# Mutations in a minibinder against a Chromatiaceae alpha/beta fold hydrolase

This site on an alpha/beta fold hydrolase from Chromatiaceae poses a mixed chemical problem. It combines helices bearing tryptophans and aliphatic residues, loops with accessible backbone, and a cluster of positive charges. A binder has to cover the greasy surface without stranding polar groups away from water. The one studied here has 63 residues and two helices.

Target sequence: MRVVMVHGILDTGRKFRHMQPFLEARGHQCLAPSLTPNDGRHGLEPLAMQLGQVVDAAWGADVRFALIGFSMGGLIARIYLQELGGHRRVNPFIALSAPMAGSLWSWVFWGQGARQMRPGSPLLQRLQRNASALDGMRLYSYWTPLDAVILPANSSVWSLAHNRRIWAACHPCMLWNKQVLHEVAAHLVE

Starting binder: MISDKQRKELLAQIENLEASEEYMEANKDDLDEDQLKEVKKEFKLAKKIYKKLLKFLKKQKKK

Predicted structure:
Amino acid sequence: MRVVMVHGILDTGRKFRHMQPFLEARGHQCLAPSLTPNDGRHGLEPLAMQLGQVVDAAWGADVRFALIGFSMGGLIARIYLQELGGHRRVNPFIALSAPMAGSLWSWVFWGQGARQMRPGSPLLQRLQRNASALDGMRLYSYWTPLDAVILPANSSVWSLAHNRRIWAACHPCMLWNKQVLHEVAAHLVE
Amino acid sequence: MISDKQRKELLAQIENLEASEEYMEANKDDLDEDQLKEVKKEFKLAKKIYKKLLKFLKKQKKK
């Protein structure tokens, strides 16, 4: 299966340096674009547009794929899916420690993207209102109670998704946790 | 502002950070050098953020 992986704040595609080879060894074709500016200072919408542009440049506009979003990348993915036509191309969508209800971490970062990730932000309300675009898609949300970045950690619990609580030791540990890797791979062959 | 329930969840999450760091130190041989560096950087940053958050939460308790 073709798979696109979206990194979080201050990251690049290198964030998937463990998950990508794991999935490729299982026959999947992966793309992990590095979106800029990675601090999200101009908001998450430009990053979602870049995601679509990179996928189209790599595989063309008619290719279907699975989408994995880590942290901020999970919200970028939702904008792509719900507002940029991505729902017509993607199944499944797998969120890994994404701030679906926001995170209080936004208080220590500046810029439009950080404000958009505040609990109750206009972006989060907008994504709630247009979530029917995801009807019929297989949705998964993974979270760890030990997350130091998603505050509170259960803000990643997403009512539309199959929620998986995994005791990964830290926020980035989700991307190399063996249970997460195997479950993600299993969802890609369903 | 945050609710009393949210405050309790955040305080518990802050307390868990120390236990998570101890767990990762006890299990560091399962990690390669890049993974260990990334984890150590994350805990260092989280400690800085949690100190600021804890001060904020204590100010709210007095109200």
């Amino acid at each position: 299966m073709r798979v696109v992986m979206v990194h979080g704040i201050l990251d690049t595609g290198r964030k998937f340096r463990h998950m990508q080879p794991f999935l490729e060894a299982r026959g999947h074709q992966c793309l992990a674009p590095s979106l800029t500016p990675n601090d999200g200072r101009h908001g998450l919408e430009p990053l979602a547009m870049q995601l679509g542009q990179v996928v189209d440049a790599a595989w063309g506009a008619d290719v279907r794929f699975a989408l994995i979003g880590f942290s901020m990348g999970g919200l970028i993915a939702r904008i792509y899916l719900q507002e940029l036509g991505g729902h017509r191309r993607v199944n499944p969508f797998i969120a890994l420690s994404a701030p679906m209800a926001g995170s209080l971490w936004s208080w220590v970062f500046w810029g439009q993207g950080a404000r958009q990730m505040r609990p109750g932000s206009p972006l989060l309300q907008r994504l709630q209102r247009n979530a029917s675009a995801l009807d019929g898609m297989r949705l998964y949300s993974y979270w760890t109670p030990l997350d130091a970045v998603i505050l509170p950690a259960n803000s990643s619990v997403w009512s539309l998704a199959h929620n998986r609580r995994i005791w990964a030791a830290c926020h980035p540990c989700m991307l190399w946790n063996k249970q997460v890797l195997h479950e993600v791979a299993a969802h890609l062959v369903e | 502002m945050i609710s009393d329930k949210q405050r309790k969840e955040l305080l518990a999450q802050i307390e868990n950070l120390e236990a998570s760091e101890e767990y990762m130190e006890a299990n560091k041989d399962d990690l390669d050098e890049d993974q260990l560096k990334e984890v150590k950087k994350e805990f260092k940053l989280a400690k800085k953020i949690y100190k600021k958050l804890l001060k904020f939460l204590k100010k709210q308790k007095k109200k």

All structures and binding effects described here are computed, and none has been measured. Mutations are always in the binder, and each mutant is made from and compared with the baseline, the best design up to that point.

1. Leucine 31 to valine with tyrosine 50 to valine lowers predicted affinity. In the baseline, Leu31 in the connecting loop grazes target Trp176, and Tyr50 in helix 2 rests on target Ala148 and Leu151. The mutant has no reliable pose. Shorter side chains may leave these surfaces uncovered, but the two effects cannot be separated.

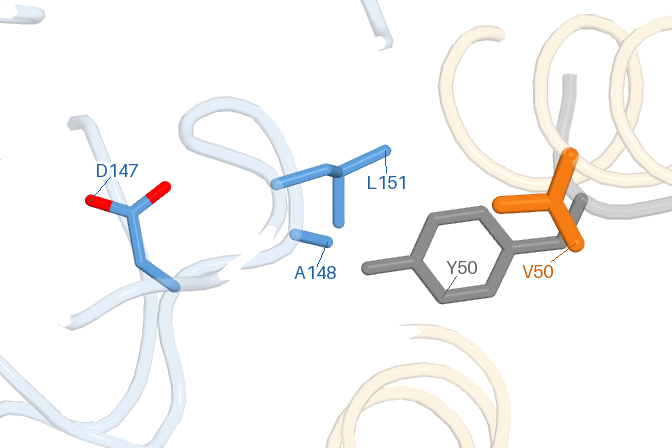
Tyrosine 50 to valine near target Asp147, Ala148 and Leu151, with the old side chain gray, the new one orange and target residues blue. In every panel, a dashed line is a polar contact in that particular model; the text counts only contacts that most of the models share.

2. Isoleucine 49 to valine is predicted to be neutral, and the baseline stays. Either side chain packs from helix 2 against target Trp105 and Val108, so isoleucine's extra carbon appears dispensable.

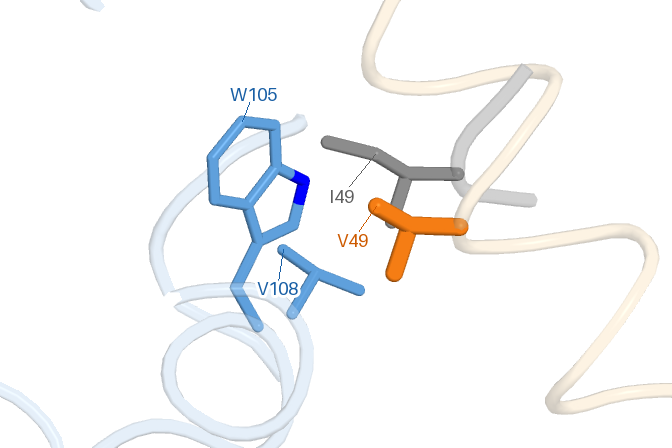
Isoleucine 49 to valine beside target Trp105 and Val108.

3. Isoleucine 2 to phenylalanine, leucine 31 to asparagine and isoleucine 49 to valine are together favored by the calculation, and all enter the baseline. Near the N-terminus, Phe2 keeps the contact with target Leu104 and also reaches Trp107. Asn31 replaces a glancing contact with a hydrogen bond to target Trp176, while Val49 packs as before. Elsewhere, binder Gln6 and Glu9 meet target Leu104 and Pro152 as binder Leu10 loses its contacts, and binder Asp34 gains a salt bridge to target Arg17. Since Val49 alone is neutral, the gain probably comes from Phe2, Asn31 or both.

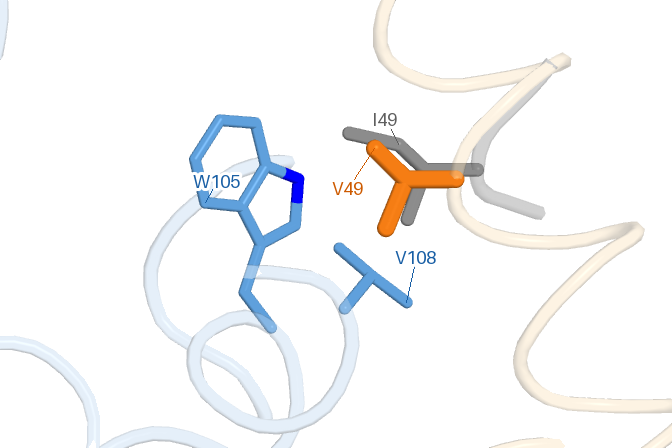
Isoleucine 49 to valine, with target Trp105 and Val108.

4. Tyrosine 23 to isoleucine with valine 49 to isoleucine leaves predicted affinity about the same, and neither is kept. In helix 1, Ile23 still touches target Ala169 but gives up tyrosine's packing on Leu146 and hydrogen bond to the Trp167 backbone. Binder Asn16 and Ser20 pick up target Leu146 and the Ala169 backbone, which may compensate. Position 49 keeps its partners, while binder Phe2 loses target Trp107.

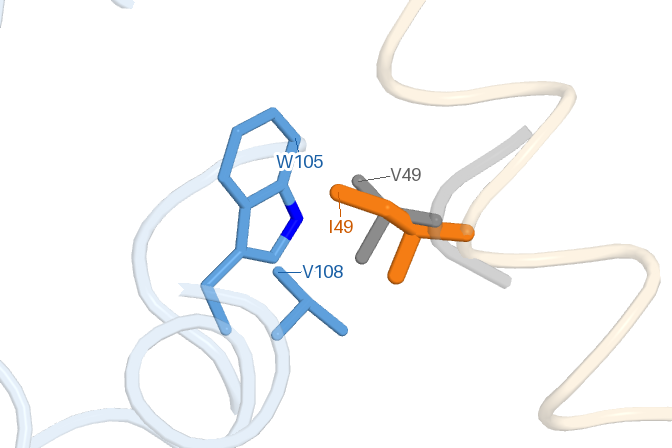
Valine 49 to isoleucine beside target Trp105 and Val108.

5. Methionine 24 to lysine, glutamate 38 to asparagine and alanine 46 to arginine are predicted to be strongly deleterious as a set. No dependable pose remains. In the baseline, Glu38 in helix 2 forms salt bridges with target Lys15 and Arg17 and lies against Pro172 and Trp176; asparagine is shorter and uncharged. Met24 packs on target Ala169 and Ala46 skims target Ala148, so the other mutations bring charges toward nonpolar side chains. Any of the three could contribute.

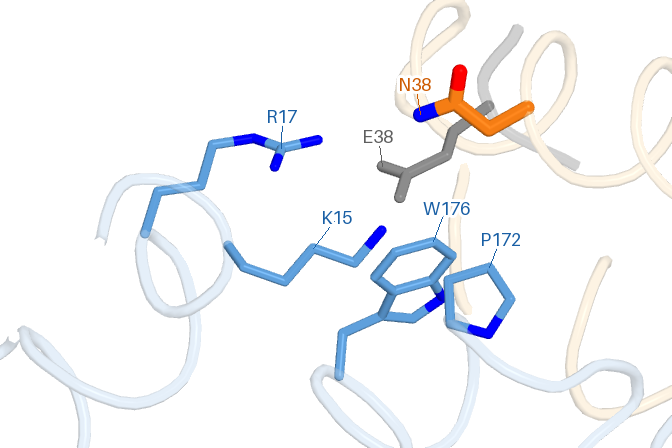
Glutamate 38 to asparagine, overlaid on the baseline pose, with target Lys15, Arg17, Pro172 and Trp176.

6. Asparagine 16 to tyrosine makes little difference to predicted affinity and is not retained. Asn16 in helix 1 has no persistent partner, whereas the ring reaches target Leu146. Binder Gln13 loses its hydrogen bond to the target Ile150 backbone, possibly offsetting the new packing.

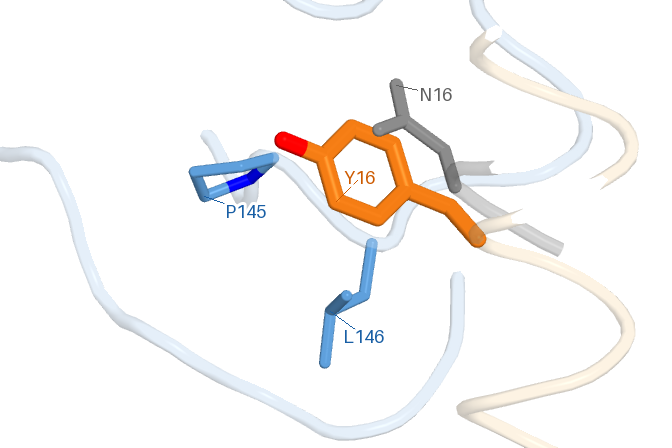
Asparagine 16 to tyrosine near target Pro145 and Leu146.

7. With phenylalanine 2 to leucine, tyrosine 23 to tryptophan and alanine 46 to lysine, predicted affinity is much lower. The pose becomes too uncertain to assign contacts. Leucine removes the ring that meets target Leu104 and Trp107, and tryptophan lacks the hydroxyl suited to the target Trp167 backbone. As in mutant 5, a long cation replaces Ala46, which suggests limited room near target Ala148 without establishing it.

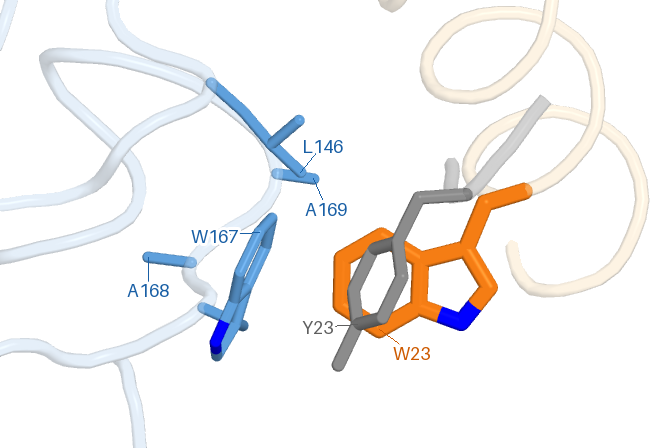
Tyrosine 23 to tryptophan near target Leu146, Trp167, Ala168 and Ala169.

8. The calculation strongly disfavors serine 20 to leucine with glutamate 38 to leucine. Again there is no trustworthy pose. Ser20 in helix 1 only brushes target Leu146 and Ala169. Leu38 could in principle cover target Pro172 and Trp176, but cannot pair with Lys15 and Arg17. Lost charge is a plausible cause shared with mutant 5, though neither isolates it.

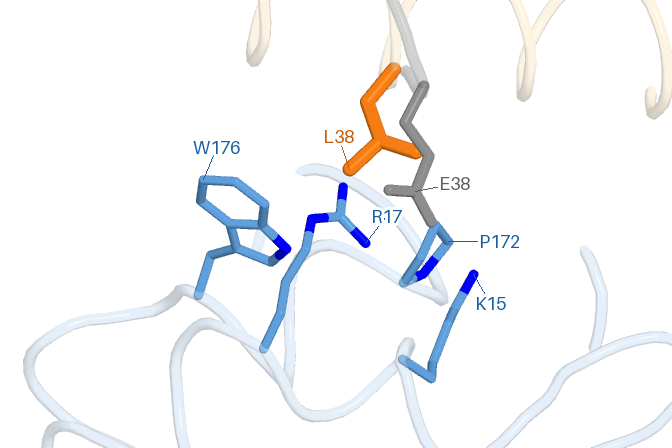
Glutamate 38 to leucine, with target Lys15, Arg17, Pro172 and Trp176.

9. Leucine 10 to isoleucine with phenylalanine 43 to tyrosine raises predicted affinity, and both are carried forward. Ile10 in helix 1 reaches target Leu104, where Leu10 has no lasting contact. Phe43 in helix 2 hardly meets target Ala169, but tyrosine's hydroxyl allows a hydrogen bond to its backbone. Binder Val49 also gains target Phe109, while binder Gln13 and Tyr50 lose target Ile150 and Leu151, respectively. Either mutation could account for the improvement.

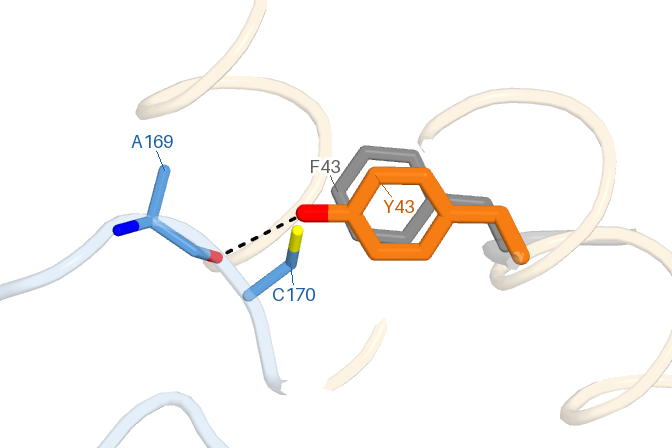
Phenylalanine 43 to tyrosine beside target Ala169 and Cys170.

10. Predicted affinity falls sharply with phenylalanine 2 to arginine, glutamine 13 to tyrosine and leucine 53 to methionine. Arg2 leaves target Leu104 and Trp107. Tyr13 still lies on target Leu151 but lacks glutamine's hydrogen bond to the Asp147 backbone, and Met53 in helix 2 shifts from target Val108 to Leu104 and Leu151. Binder Gln6, Glu9 and Ile10 also lose contacts, suggesting that the start of helix 1 loosens, although binder Tyr43 gains target Cys170.

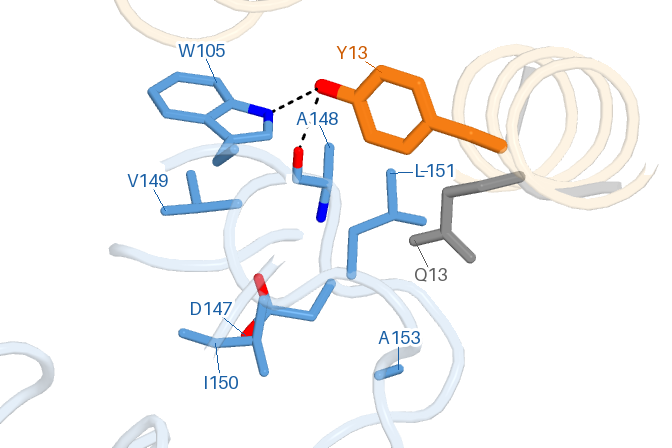
Glutamine 13 to tyrosine near target Trp105, Asp147, Ala148, Leu151 and neighbors.

11. Serine 20 to tyrosine is neutral in the calculation, so serine stays. The ring packs on target Leu146 and Ala148, and the residue hydrogen-bonds to the Pro145 backbone. Binder Tyr50 loses target Ala148, so one contact may simply replace another. Bulk at position 20 seems tolerable, which casts further suspicion on Leu38 in mutant 8.

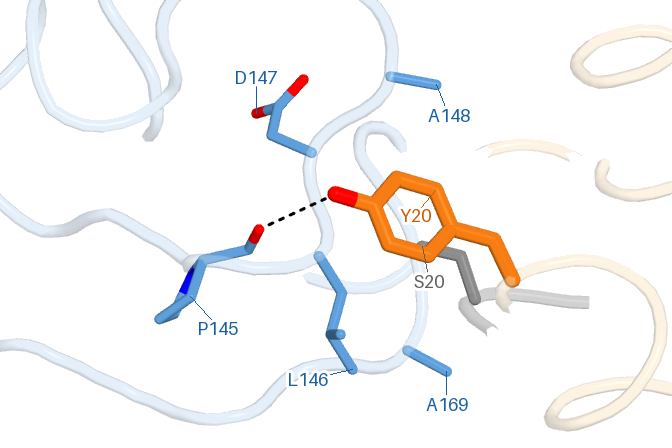
Serine 20 to tyrosine near target Pro145, Leu146, Asp147, Ala148 and Ala169.

12. Glutamine 6 to arginine, glutamine 13 to asparagine and asparagine 31 to arginine give far lower predicted affinity. Arg6 still packs on target Leu104, and Asn13 keeps target Asp147 and Leu151 while adding a hydrogen bond to the Ile150 backbone. Arg31 loses the hydrogen bond to target Trp176, and its charge may suit the nearby basic cluster poorly. Binder Tyr23 and Val39 lose target Leu146 and Cys170, while binder Ala46 gains target Trp105. No single cause can be assigned.

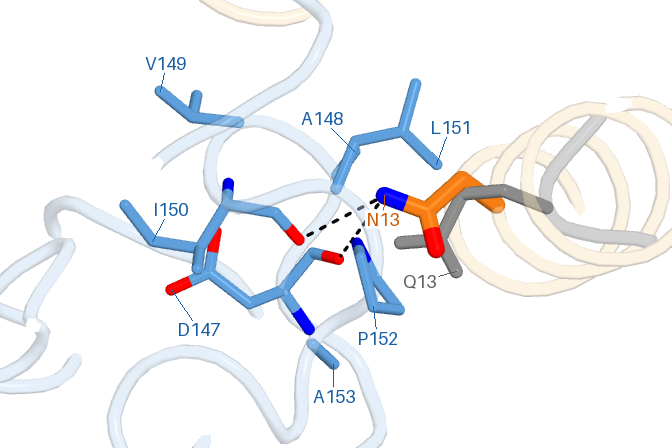
Glutamine 13 to asparagine beside the target stretch from Asp147 to Ala153.

13. Glutamine 13 to lysine is predicted to be deleterious. Lys13 keeps the target Asp147 backbone and Leu151 and adds a hydrogen bond to the Pro145 backbone, while binder Tyr50 gains target Trp105. These contacts do not explain the loss, though partly burying a charge may be costly.

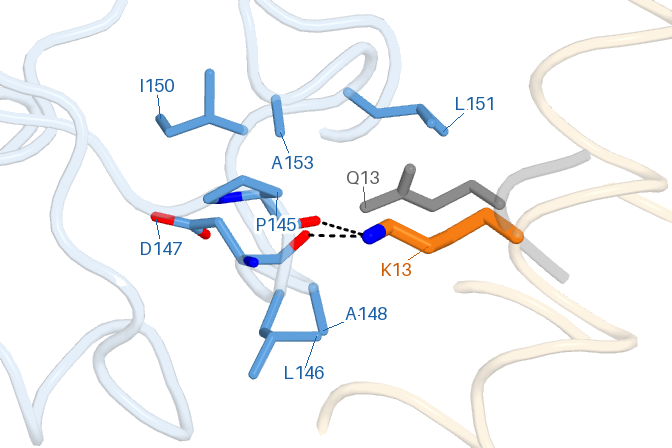
Glutamine 13 to lysine near target Pro145, Asp147, Leu151 and neighbors.

14. Aspartate 32 to threonine is predicted to be beneficial and joins the baseline. Asp32 in the connecting loop only grazes target His18, and Thr32 has no steady partner. Binder Tyr50 even loses its packing and backbone hydrogen bond at target Ala148. The contacts offer no explanation; an effect on loop shape is possible.

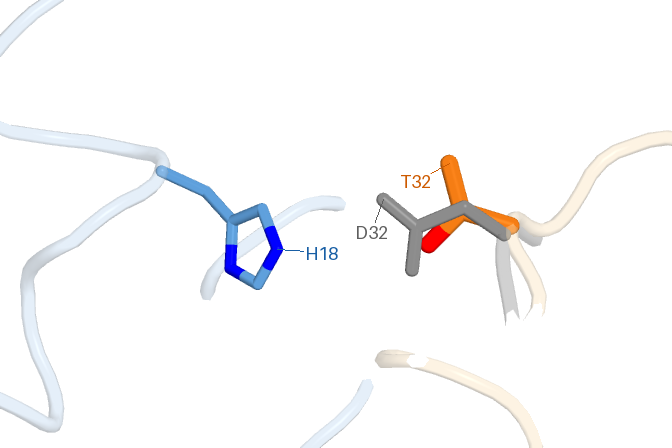
Aspartate 32 to threonine near target His18.

15. Aspartate 34 to glutamate is disfavored by the calculation. Either acid, early in helix 2, forms salt bridges with target Arg14 and Arg17. Binder Ser20 loses its hydrogen bond to the target Ala169 backbone as binder Tyr43 gains one, and binder Tyr50 regains target Ala148. The longer, more flexible side chain may pay more for the same pairing.

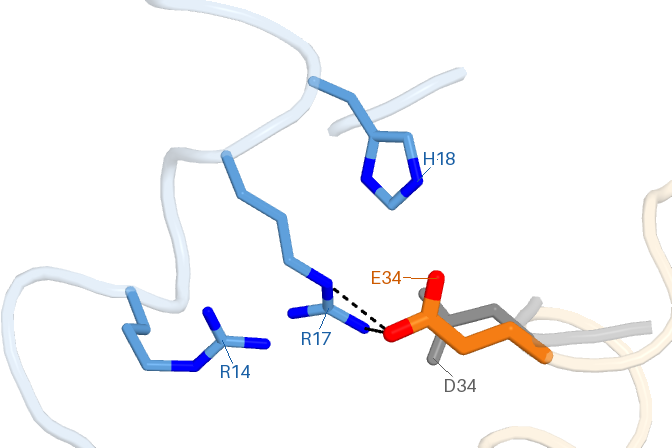
Aspartate 34 to glutamate, with target Arg14, Arg17 and His18.

16. For leucine 45 to valine, predicted affinity is lower. Both pack from helix 2 on target Trp105, but valine is shorter and less suited to helices, either of which could matter. Binder Ser20 again loses its hydrogen bond to target Ala169, while binder Tyr50 gains one to the target Ala148 backbone.

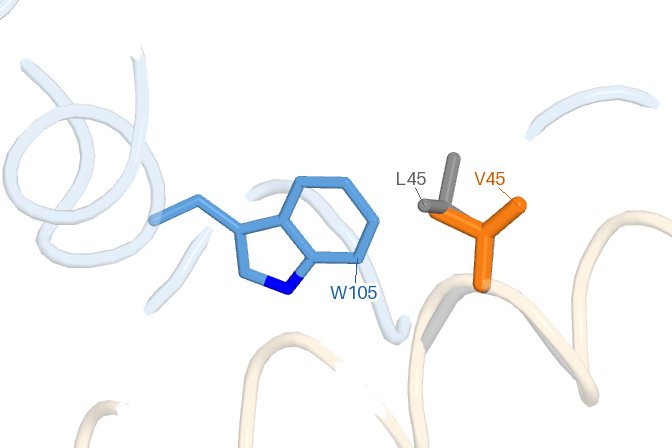
Leucine 45 to valine beside target Trp105.

The best design is mutant 14, which carries Phe2, Ile10, Asn31, Thr32, Tyr43 and Val49. Its predicted affinity is far higher than that of the starting binder, and its interface is modelled with confidence.

Final binder: MFSDKQRKEILAQIENLEASEEYMEANKDDNTEDQLKEVKKEYKLAKKVYKKLLKFLKKQKKK

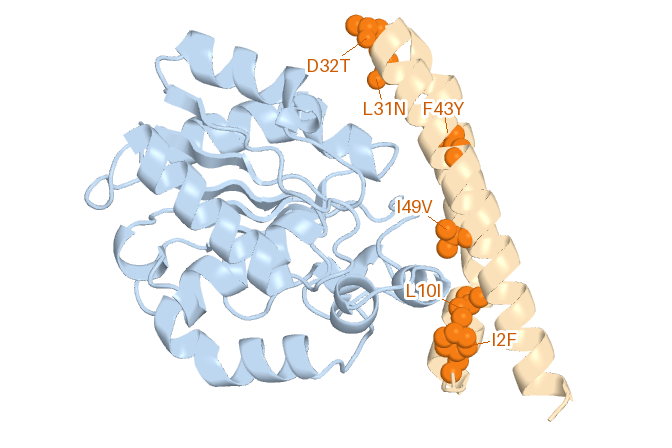
The final complex, with the target pale blue, the binder pale orange and side chains that differ from the start as orange spheres.

At the target's hydrophobic patch, from Leu104 to Phe109, the predictions favor nonpolar cover by binder Phe2, Ile10, Leu45, Val49, Leu53 and Phe56. Leucine is preferred to valine at 45, whereas valine or isoleucine serves at 49. At the basic cluster of target Arg14, Lys15 and Arg17, they favor binder acids: aspartate rather than glutamate at 34 and, on less direct evidence, glutamate at 38. Binder Asn31, Gln35 and Val39 surround target Trp176.

Along the target's loops, the favored design uses uncharged hydrogen-bonding side chains at binder Gln13, Ser20 and Tyr23, though the last two tolerate some change. Threonine is preferred to aspartate at 32 despite lacking a steady contact. Binder Tyr43 accompanies a predicted gain, but its hydrogen bond does not persist in the final model.

The predictions argue against lysine at 13 and, from combined mutations only, against neutralizing Glu38 or placing long cations at 2, 31 or 46. Extra contacts alone, as with tyrosine at 16 or 20, need not raise predicted affinity.